# Side-chain swaps in a nanobody against a DUF86 protein

A methionine stands out on one helical face of the target, a DUF86 domain-containing protein from Pseudomonadota, with alanines, an arginine and several acidic residues nearby.

Target sequence: MKTSKKNLRTPDYLRHILDAIQQIEAYTSSMDYPAFQESRLILDAVVRNIEIIGEAARNISENDPAFTEQHANIPWEAMYAMRNRLAHGYFAVDARTVWQTIQDDLPELKGQISGVMKAD

Starting nanobody (VHH) sequence: EVQLVESGGGLVQAGGSLRLFCAASGFAVRDSNVAWLRQAPGKRREWVALIWRGGWTLYAKSVKDRFTISRDNAKNTVSLQMNSLKPEDTAIYFCAKLQGYFSISNYSWGQGTQVTVSS

In silico complex, binder last:
């Protein structure tokens, strides 16, 4: 298997992560937590984009393990683990957990992903 | 004020075991995401294990099945049981309160505890 084939797929998944983060920002930038907690439509849209982020991270990890090892400071495994938790929590999506992800995780992750894409 | 104090490090021979402890104050470990990180000489700090609020655990590939993270909510501590230690596990180990679920930031509230594994 050629390493160049895996590199070509990795940039697509990185773009998926960045686009999903930007979409979440667009949905939530004018909200505080009480407003977010009360909007089932926005909560569902955010969760969908977090799932996109996690699935893209899994695809990079499976298809390009050399890349994820090179960038081990990026939390590839944690992104997929959160997606799995959300996918298996059919009965109750914890709005506080989702809000904390938006506020505390996504800004740093956005910078990390953007930085990796610029280095190419 | 959030504080975490690491302890339990030391010198151990390869194949041996150590248990690290993280005493937390200023927050409740049961309500928080807590991680163990490590930094070997000349390398970047890397995550080792984490325990999310609600009890979910996650391990770096290099330590999976050898290390176990756990917490004691009554003592407000998080511990790391390290079995089958290798020279590659030699590092300063840090305990950190995570700010979220995806990001493992470099926030460390203590000096760390040295683990040295001799061959």
């Amino acid at each position: 298997m050629k390493t160049s084939k895996k590199n070509l797929r990795t940039p697509d998944y990185l773009r998926h992560i960045l686009d999903a983060i930007q979409q979440i920002e667009a949905y939530t930038s004018s909200m505080d937590y009480p407003a977010f907690q009360e909007s089932r439509l926005i909560l569902d849209a955010v969760v969908r984009n977090i799932e996109i982020i996690g699935e893209a991270a899994r695809n990079i990890s499976e298809n390009d393990p050399a890349f994820t090892e090179q960038h081990a400071n990026i939390p590839w495994e944690a992104m997929y683990a959160m997606r799995n938790r959300l996918a298996h929590g059919y009965f109750a999506v914890d709005a506080r957990t989702v809000w904390q992800t938006i506020q505390d995780d996504l800004p740093e992750l956005k910078g990390q992903i953007s930085g990796v894409m610029k280095a190419d | 004020e959030v504080q975490l104090v690491e302890s339990g490090g030391g010198l151990v021979q390869a194949g041996g075991s150590l248990r690290l402890f993280c005493a937390a104050s200023g927050f409740a470990v049961r309500d928080s995401n807590v991680a163990w990180l490590r930094q070997a000489p000349g390398k970047r700090r890397e995550w080792v294990a984490l325990i999310w609020r609600g009890g979910w655990t996650l391990y770096a590939k290099s330590v999976k099945d050898r290390f176990t993270i756990s917490r004691d909510n009554a003592k407000n501590t998080v511990s790391l049981q390290m079995n089958s230690l290798k020279p590659e596990d030699t590092a300063i180990y840090f305990c950190a309160k995570l700010q979220g679920y995806f990001s493992i930031s470099n926030y460390s509230w203590g000096q760390g505890t040295q683990v040295t594994v001799s061959s």

All structures, and all verdicts on whether a swap strengthened, weakened or preserved binding, were computed rather than measured. Each step was made on the incumbent, the best design up to that point, and compared with it. Residues are numbered sequentially along each chain, not by an antibody scheme.

1. W56E replaced a tryptophan in the binder's CDR2 with glutamate. The starting design could not be placed reliably on the target, so the tryptophan's partners were unknown. Predicted binding was weaker, and the swap was dropped. The variant had no dependable pose either, leaving the loss unexplained.

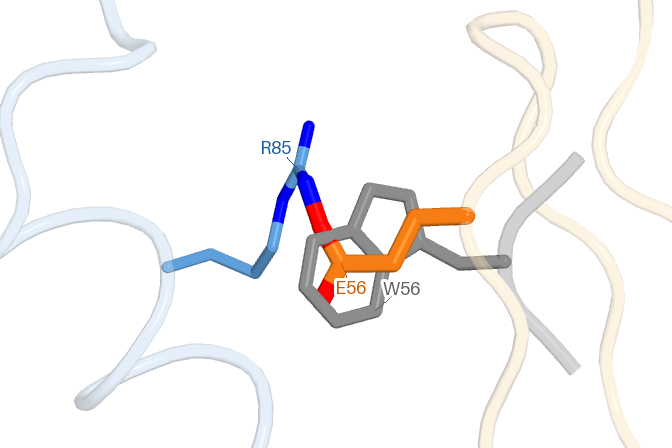
W56E near target R85, with the old side chain in gray, the new one in orange and target residues in blue. Throughout, dashed lines are the polar contacts of just the one model drawn; some don't hold up in repeat predictions, and the text doesn't count them.

2. W52Y and R53G shrank an aromatic ring and removed a positive charge in CDR2, at positions with no assignable contacts. The pair was predicted to be deleterious, and the starting design stayed. With the pose still uncertain, neither swap could be singled out.

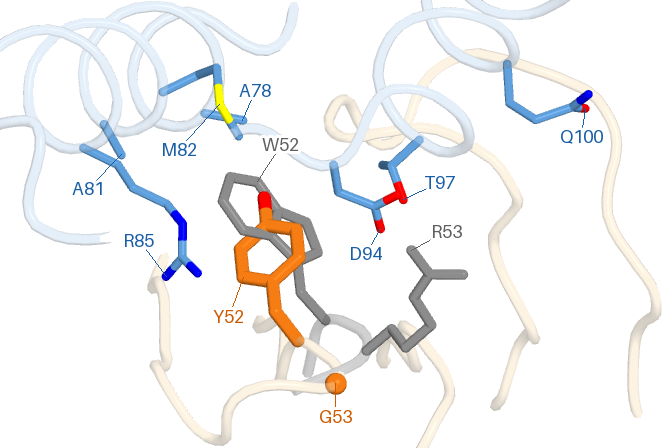
W52Y and R53G with target A78, A81, M82, R85 and D94.

3. G100H put a histidine in place of a flexible CDR3 glycine, whose contacts were also unknown. Predicted binding weakened, so the glycine was kept. The loop may have needed its flexibility or small size, but no trustworthy pose supported that guess.

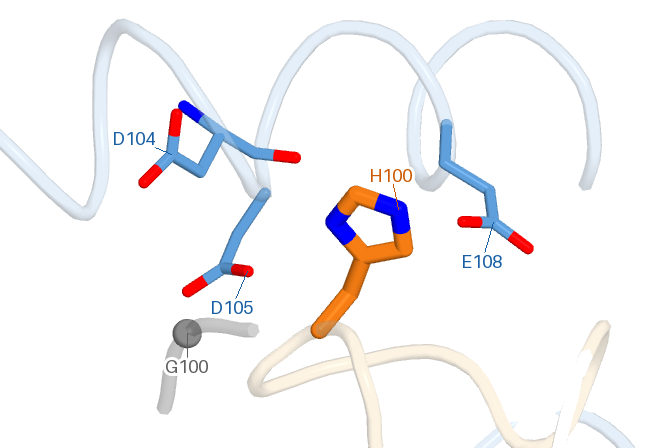
G100H with target D104, D105 and E108.

4. L58V shortened a CDR2 leucine that had no established partners. Predicted binding was far stronger, and the variant became the incumbent. The nanobody now took a well-defined pose, with its V58 resting against target E77, A78 and A81. Alanines let a partner come close to a helix, so a compact valine probably fitted where the longer leucine had been crowded.

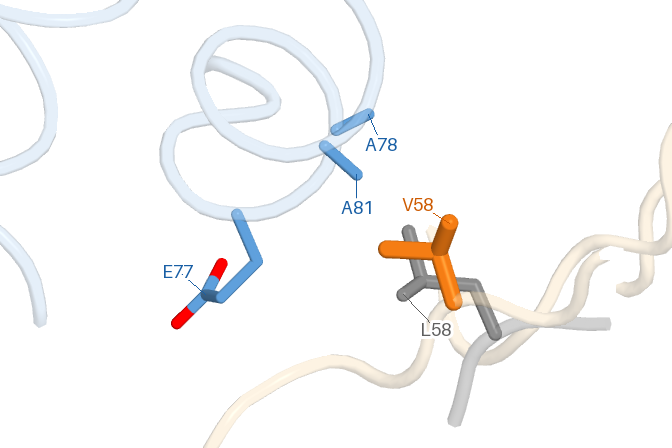
L58V with target E77, A78 and A81.

5. W52Y and W56E changed both CDR2 tryptophans. Binder W52 had lain against target A81, M82 and R85, and binder W56 against target N84 and R85. The combination was predicted to be deleterious and was set aside. The glutamate formed a salt bridge with target R85, but the tyrosine reached only that arginine, and binder V58 lost target A78. The new charge pair and some packing gained elsewhere apparently did not repay the lost aromatic surface.

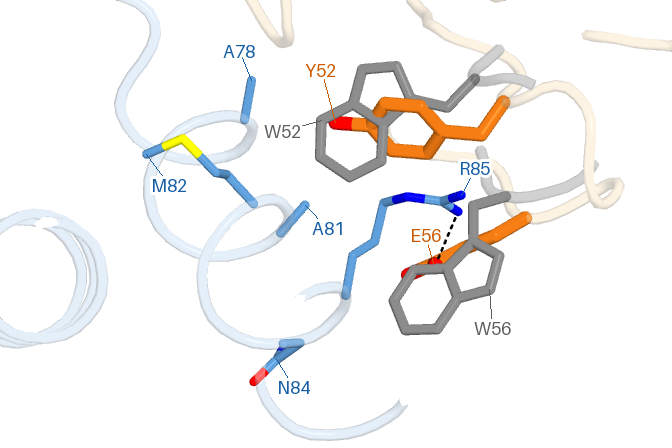
W52Y and W56E with target A78, A81, M82, N84 and R85.

6. R53Q, Y59I and G100L were made together. Binder R53 had hydrogen-bonded through its backbone to target R85. Binder Y59 had only grazed target E77, as binder G100 had target T97, Q100, T101 and D105. Predicted binding was far weaker, and the incumbent stood. The variant had no reliable pose. A leucine may have been too bulky where glycine lay so near the target, although the other swaps could also have been responsible.

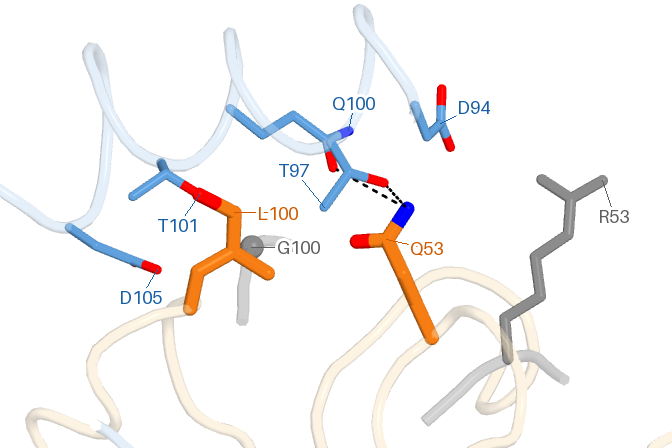
G100L and R53Q with target D94, T97, Q100, T101 and D105.

7. Y101N exchanged a CDR3 tyrosine for a small amide. The ring had covered target M82, L86, T97 and V98, while its backbone hydrogen-bonded to target T101 and D105. The swap was predicted to be neutral and was not adopted. The asparagine kept the contact with target M82 and the backbone bond to D105, and its side chain bonded to target T101. This polar contact, with fresh packing by neighboring CDR3 residues, may have offset the missing ring.

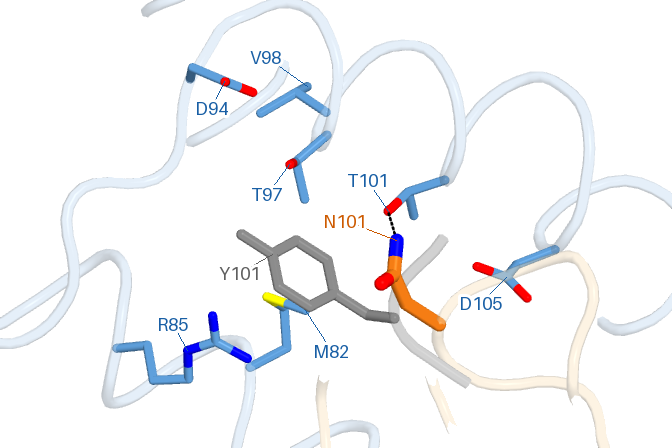
Y101N with target M82, T97, V98, T101 and D105.

8. W56E was tried alone again, now alongside binder V58, removing the ring that leaned on target N84 and R85. It was predicted to be strongly deleterious and was discarded. The pose became uncertain, suggesting that this incumbent relied on the tryptophan's packing. The contacts did not explain why the same swap had cost less when paired with W52Y.

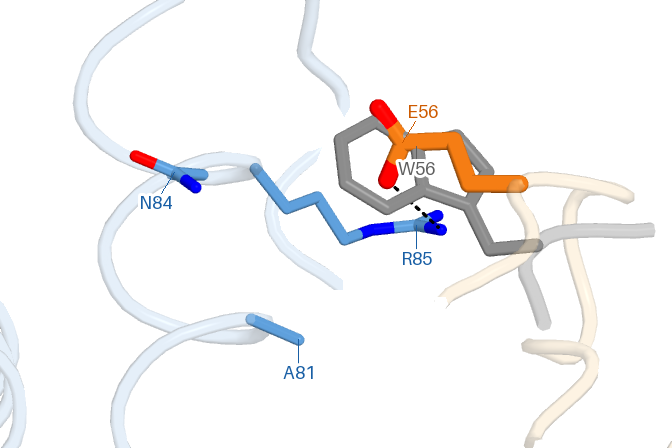
W56E with target A81, N84 and R85.

9. W52Y, on its own, altered the residue that spanned target A81, M82 and R85. The result was weaker predicted binding, and the tryptophan stayed. The tyrosine merely brushed target A78, and binder Y101 lost its contact with target V98. A single ring seemed too small to cover the patch that the indole had filled.

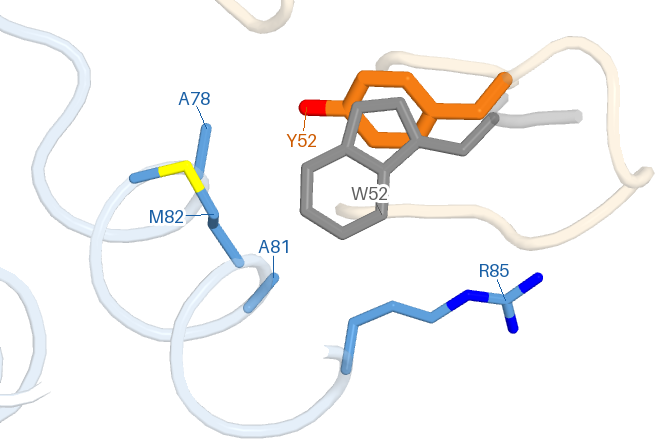
W52Y with target A78, A81, M82 and R85.

10. W56E was paired with S105N in CDR3. The tryptophan had rested on target N84 and R85, and the serine had hydrogen-bonded to target E108. Predicted binding fell sharply, and neither swap was kept. No dependable pose emerged. Because W56E alone had behaved similarly, the step revealed little about the asparagine.

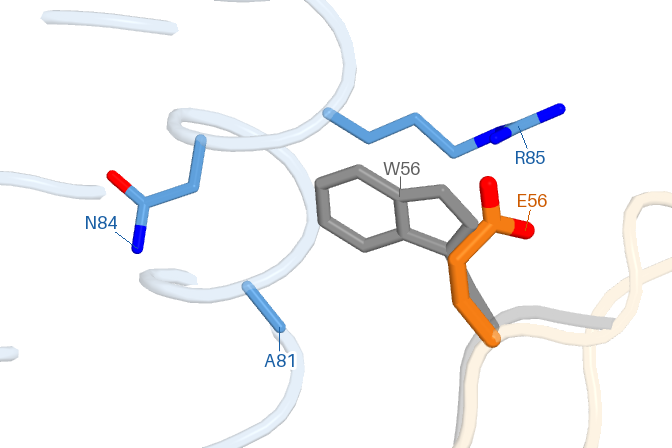
W56E with target A81, N84 and R85.

11. R53G, W56E and Y101N were combined. Binder R53 and W56 had both engaged target R85, through a backbone hydrogen bond and through packing respectively, while binder Y101 had covered target M82, L86, T97 and V98. The set was predicted to be beneficial, and all three swaps entered the incumbent. The glycine made no lasting contact, and the glutamate only skimmed target R85. The asparagine touched target M82 and hydrogen-bonded to target T101, D105 and the backbone of T97. Binder F102 gained target M79, and binder S105 engaged target E108 more closely. Removing an arginine near target R85 may have eased repulsion or let the loops resettle. Since W56E and Y101N had not helped singly, the gain could be assigned only to the set.

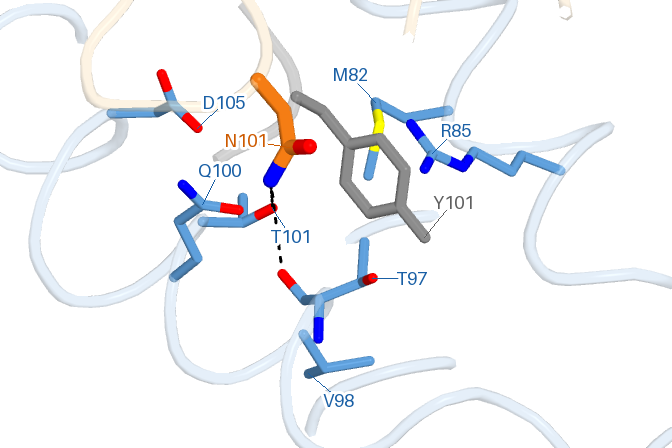
Y101N with target M82, R85, T97, T101 and D105.

12. N101H and Y107A both lay in CDR3. The asparagine had contacted target M82, T97, T101 and D105, whereas the tyrosine had no persistent partner on the target. Predicted binding was stronger, and this variant took over as the incumbent. The histidine stayed on target M82 and gave up the bonds to the threonines, but now bound target D105 through both side chain and backbone. The alanine made no steady contact. Binder S103 shifted a hydrogen bond from target E108 to D105, and framework W47 traded target E77 for N73. Tighter bonding around the aspartate was a plausible cause, though neither swap was tested alone.

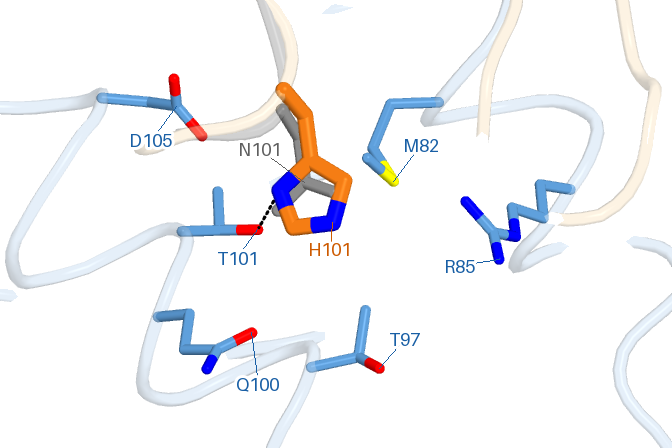
N101H with target M82, T97, T101 and D105.

13. F102R placed an arginine in the middle of CDR3. The phenylalanine had nestled among target P75, A78, M79, M82, T101 and D105, with a backbone hydrogen bond to that aspartate. The swap was predicted to be highly deleterious and was rejected. The nanobody could no longer be placed with confidence. Despite the acidic residues nearby, this pocket was largely nonpolar, and burying a charge there was probably costly.

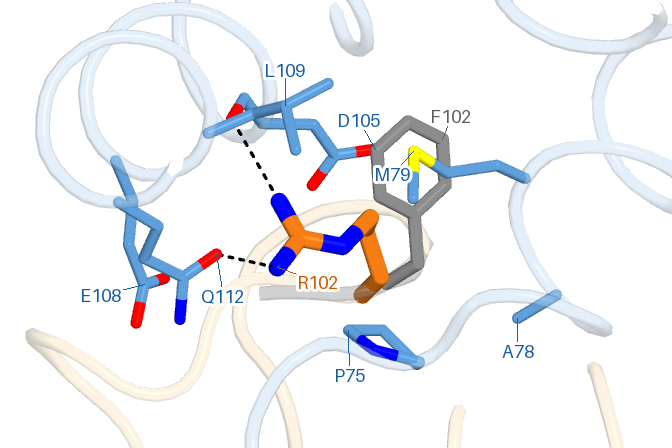
F102R with target P75, A78, M79, D105, E108 and L109.

14. E56T, F102R and S103E came as a group. In this incumbent, binder E56 had formed a salt bridge with target R85, and binder F102 had filled its pocket. Binder S103 had hydrogen-bonded to target D105 and the backbone of D104, and lain against target E108. Predicted binding was much weaker, leaving the incumbent in place. No reliable pose was found. F102R alone could account for that, although a glutamate among the target's acids and the loss of the salt bridge may have contributed.

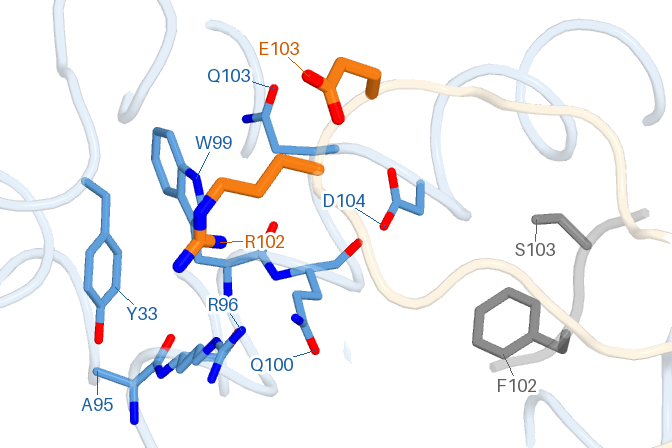
F102R and S103E with target R96, W99, Q100, Q103 and D104.

15. W52V and I104L changed one hydrophobic residue each in CDR2 and CDR3. The tryptophan had covered target A81, M82 and R85, and the isoleucine had hydrogen-bonded to target E108 through its backbone. Predicted to be deleterious, the pair was not carried forward. The leucine preserved the backbone bond, but the valine scarcely reached target R85. Binder F102 also lost target T101, and binder S103 moved a hydrogen bond from target D105 to E108. The missing indole was the likelier cause, in line with W52Y.

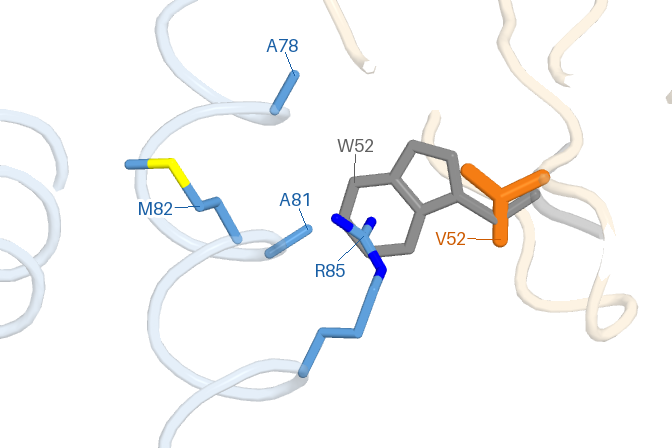
W52V with target A78, A81, M82 and R85.

16. W52I, H101T and S105L were introduced at once. The tryptophan had sat on target A81, M82 and R85, the histidine had engaged target M82 and D105, and the serine had bonded to target E108 through side chain and backbone. Predicted binding was weaker, and the incumbent remained. The isoleucine made only glancing contact with target R85. The threonine still bonded to target D105 but no longer touched M82, and the leucine kept only the backbone bond to target E108. Uncovering part of the methionine and losing the serine hydroxyl may both have mattered.

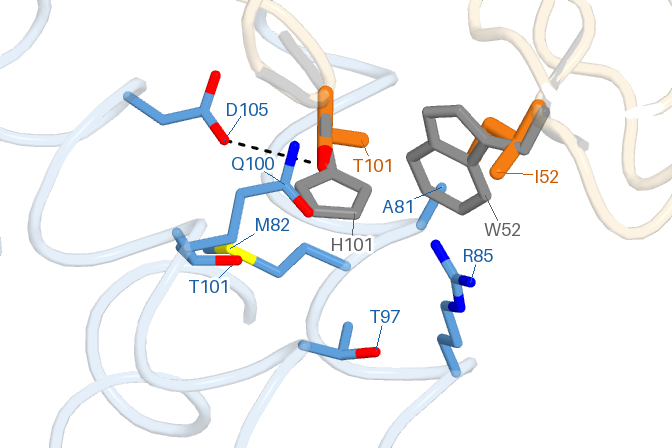
H101T and W52I with target A81, M82, R85, T101 and D105.

The best design overall was the variant from step 12. It differed from the start by R53G, W56E, L58V, Y101H and Y107A, and it had a confidently modelled interface and far stronger predicted binding.

Final sequence: EVQLVESGGGLVQAGGSLRLFCAASGFAVRDSNVAWLRQAPGKRREWVALIWGGGETVYAKSVKDRFTISRDNAKNTVSLQMNSLKPEDTAIYFCAKLQGHFSISNASWGQGTQVTVSS

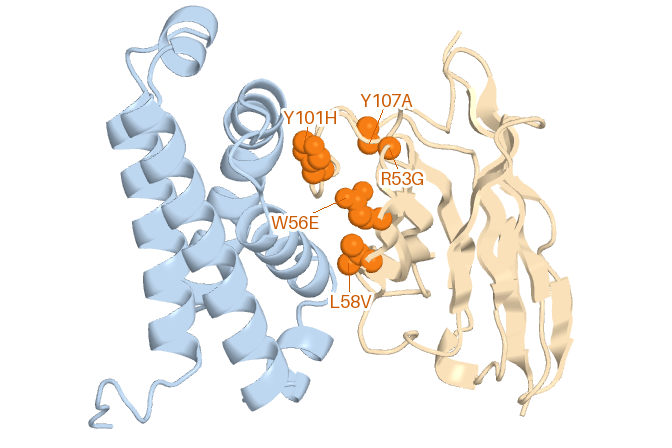
The final complex, with the target in pale blue, the binder in pale orange and the side chains that differ from the start as orange spheres.

The predictions favored a binder that covered the nonpolar patch around target A78, A81 and M82 with side chains of matching size: a compact valine at binder position 58, a broad tryptophan at 52 and a phenylalanine at 102. Beside that patch, they favored hydrogen bonds from CDR3 to target D105 and E108, supplied by the loop's backbone and by binder H101, S103 and S105. Framework R44, E46 and W47 extended the interface over target A72 and N73, but were never varied.

Binder position 56, facing target R85, depended on context. Glutamate was predicted to be deleterious alone and was accepted only together with R53G and Y101N. The predictions argued against leucine at binder position 58, smaller side chains at 52 and arginine at 102. More tentatively, they also disfavored added bulk at binder G100 and replacing the serines that faced the target's acidic residues.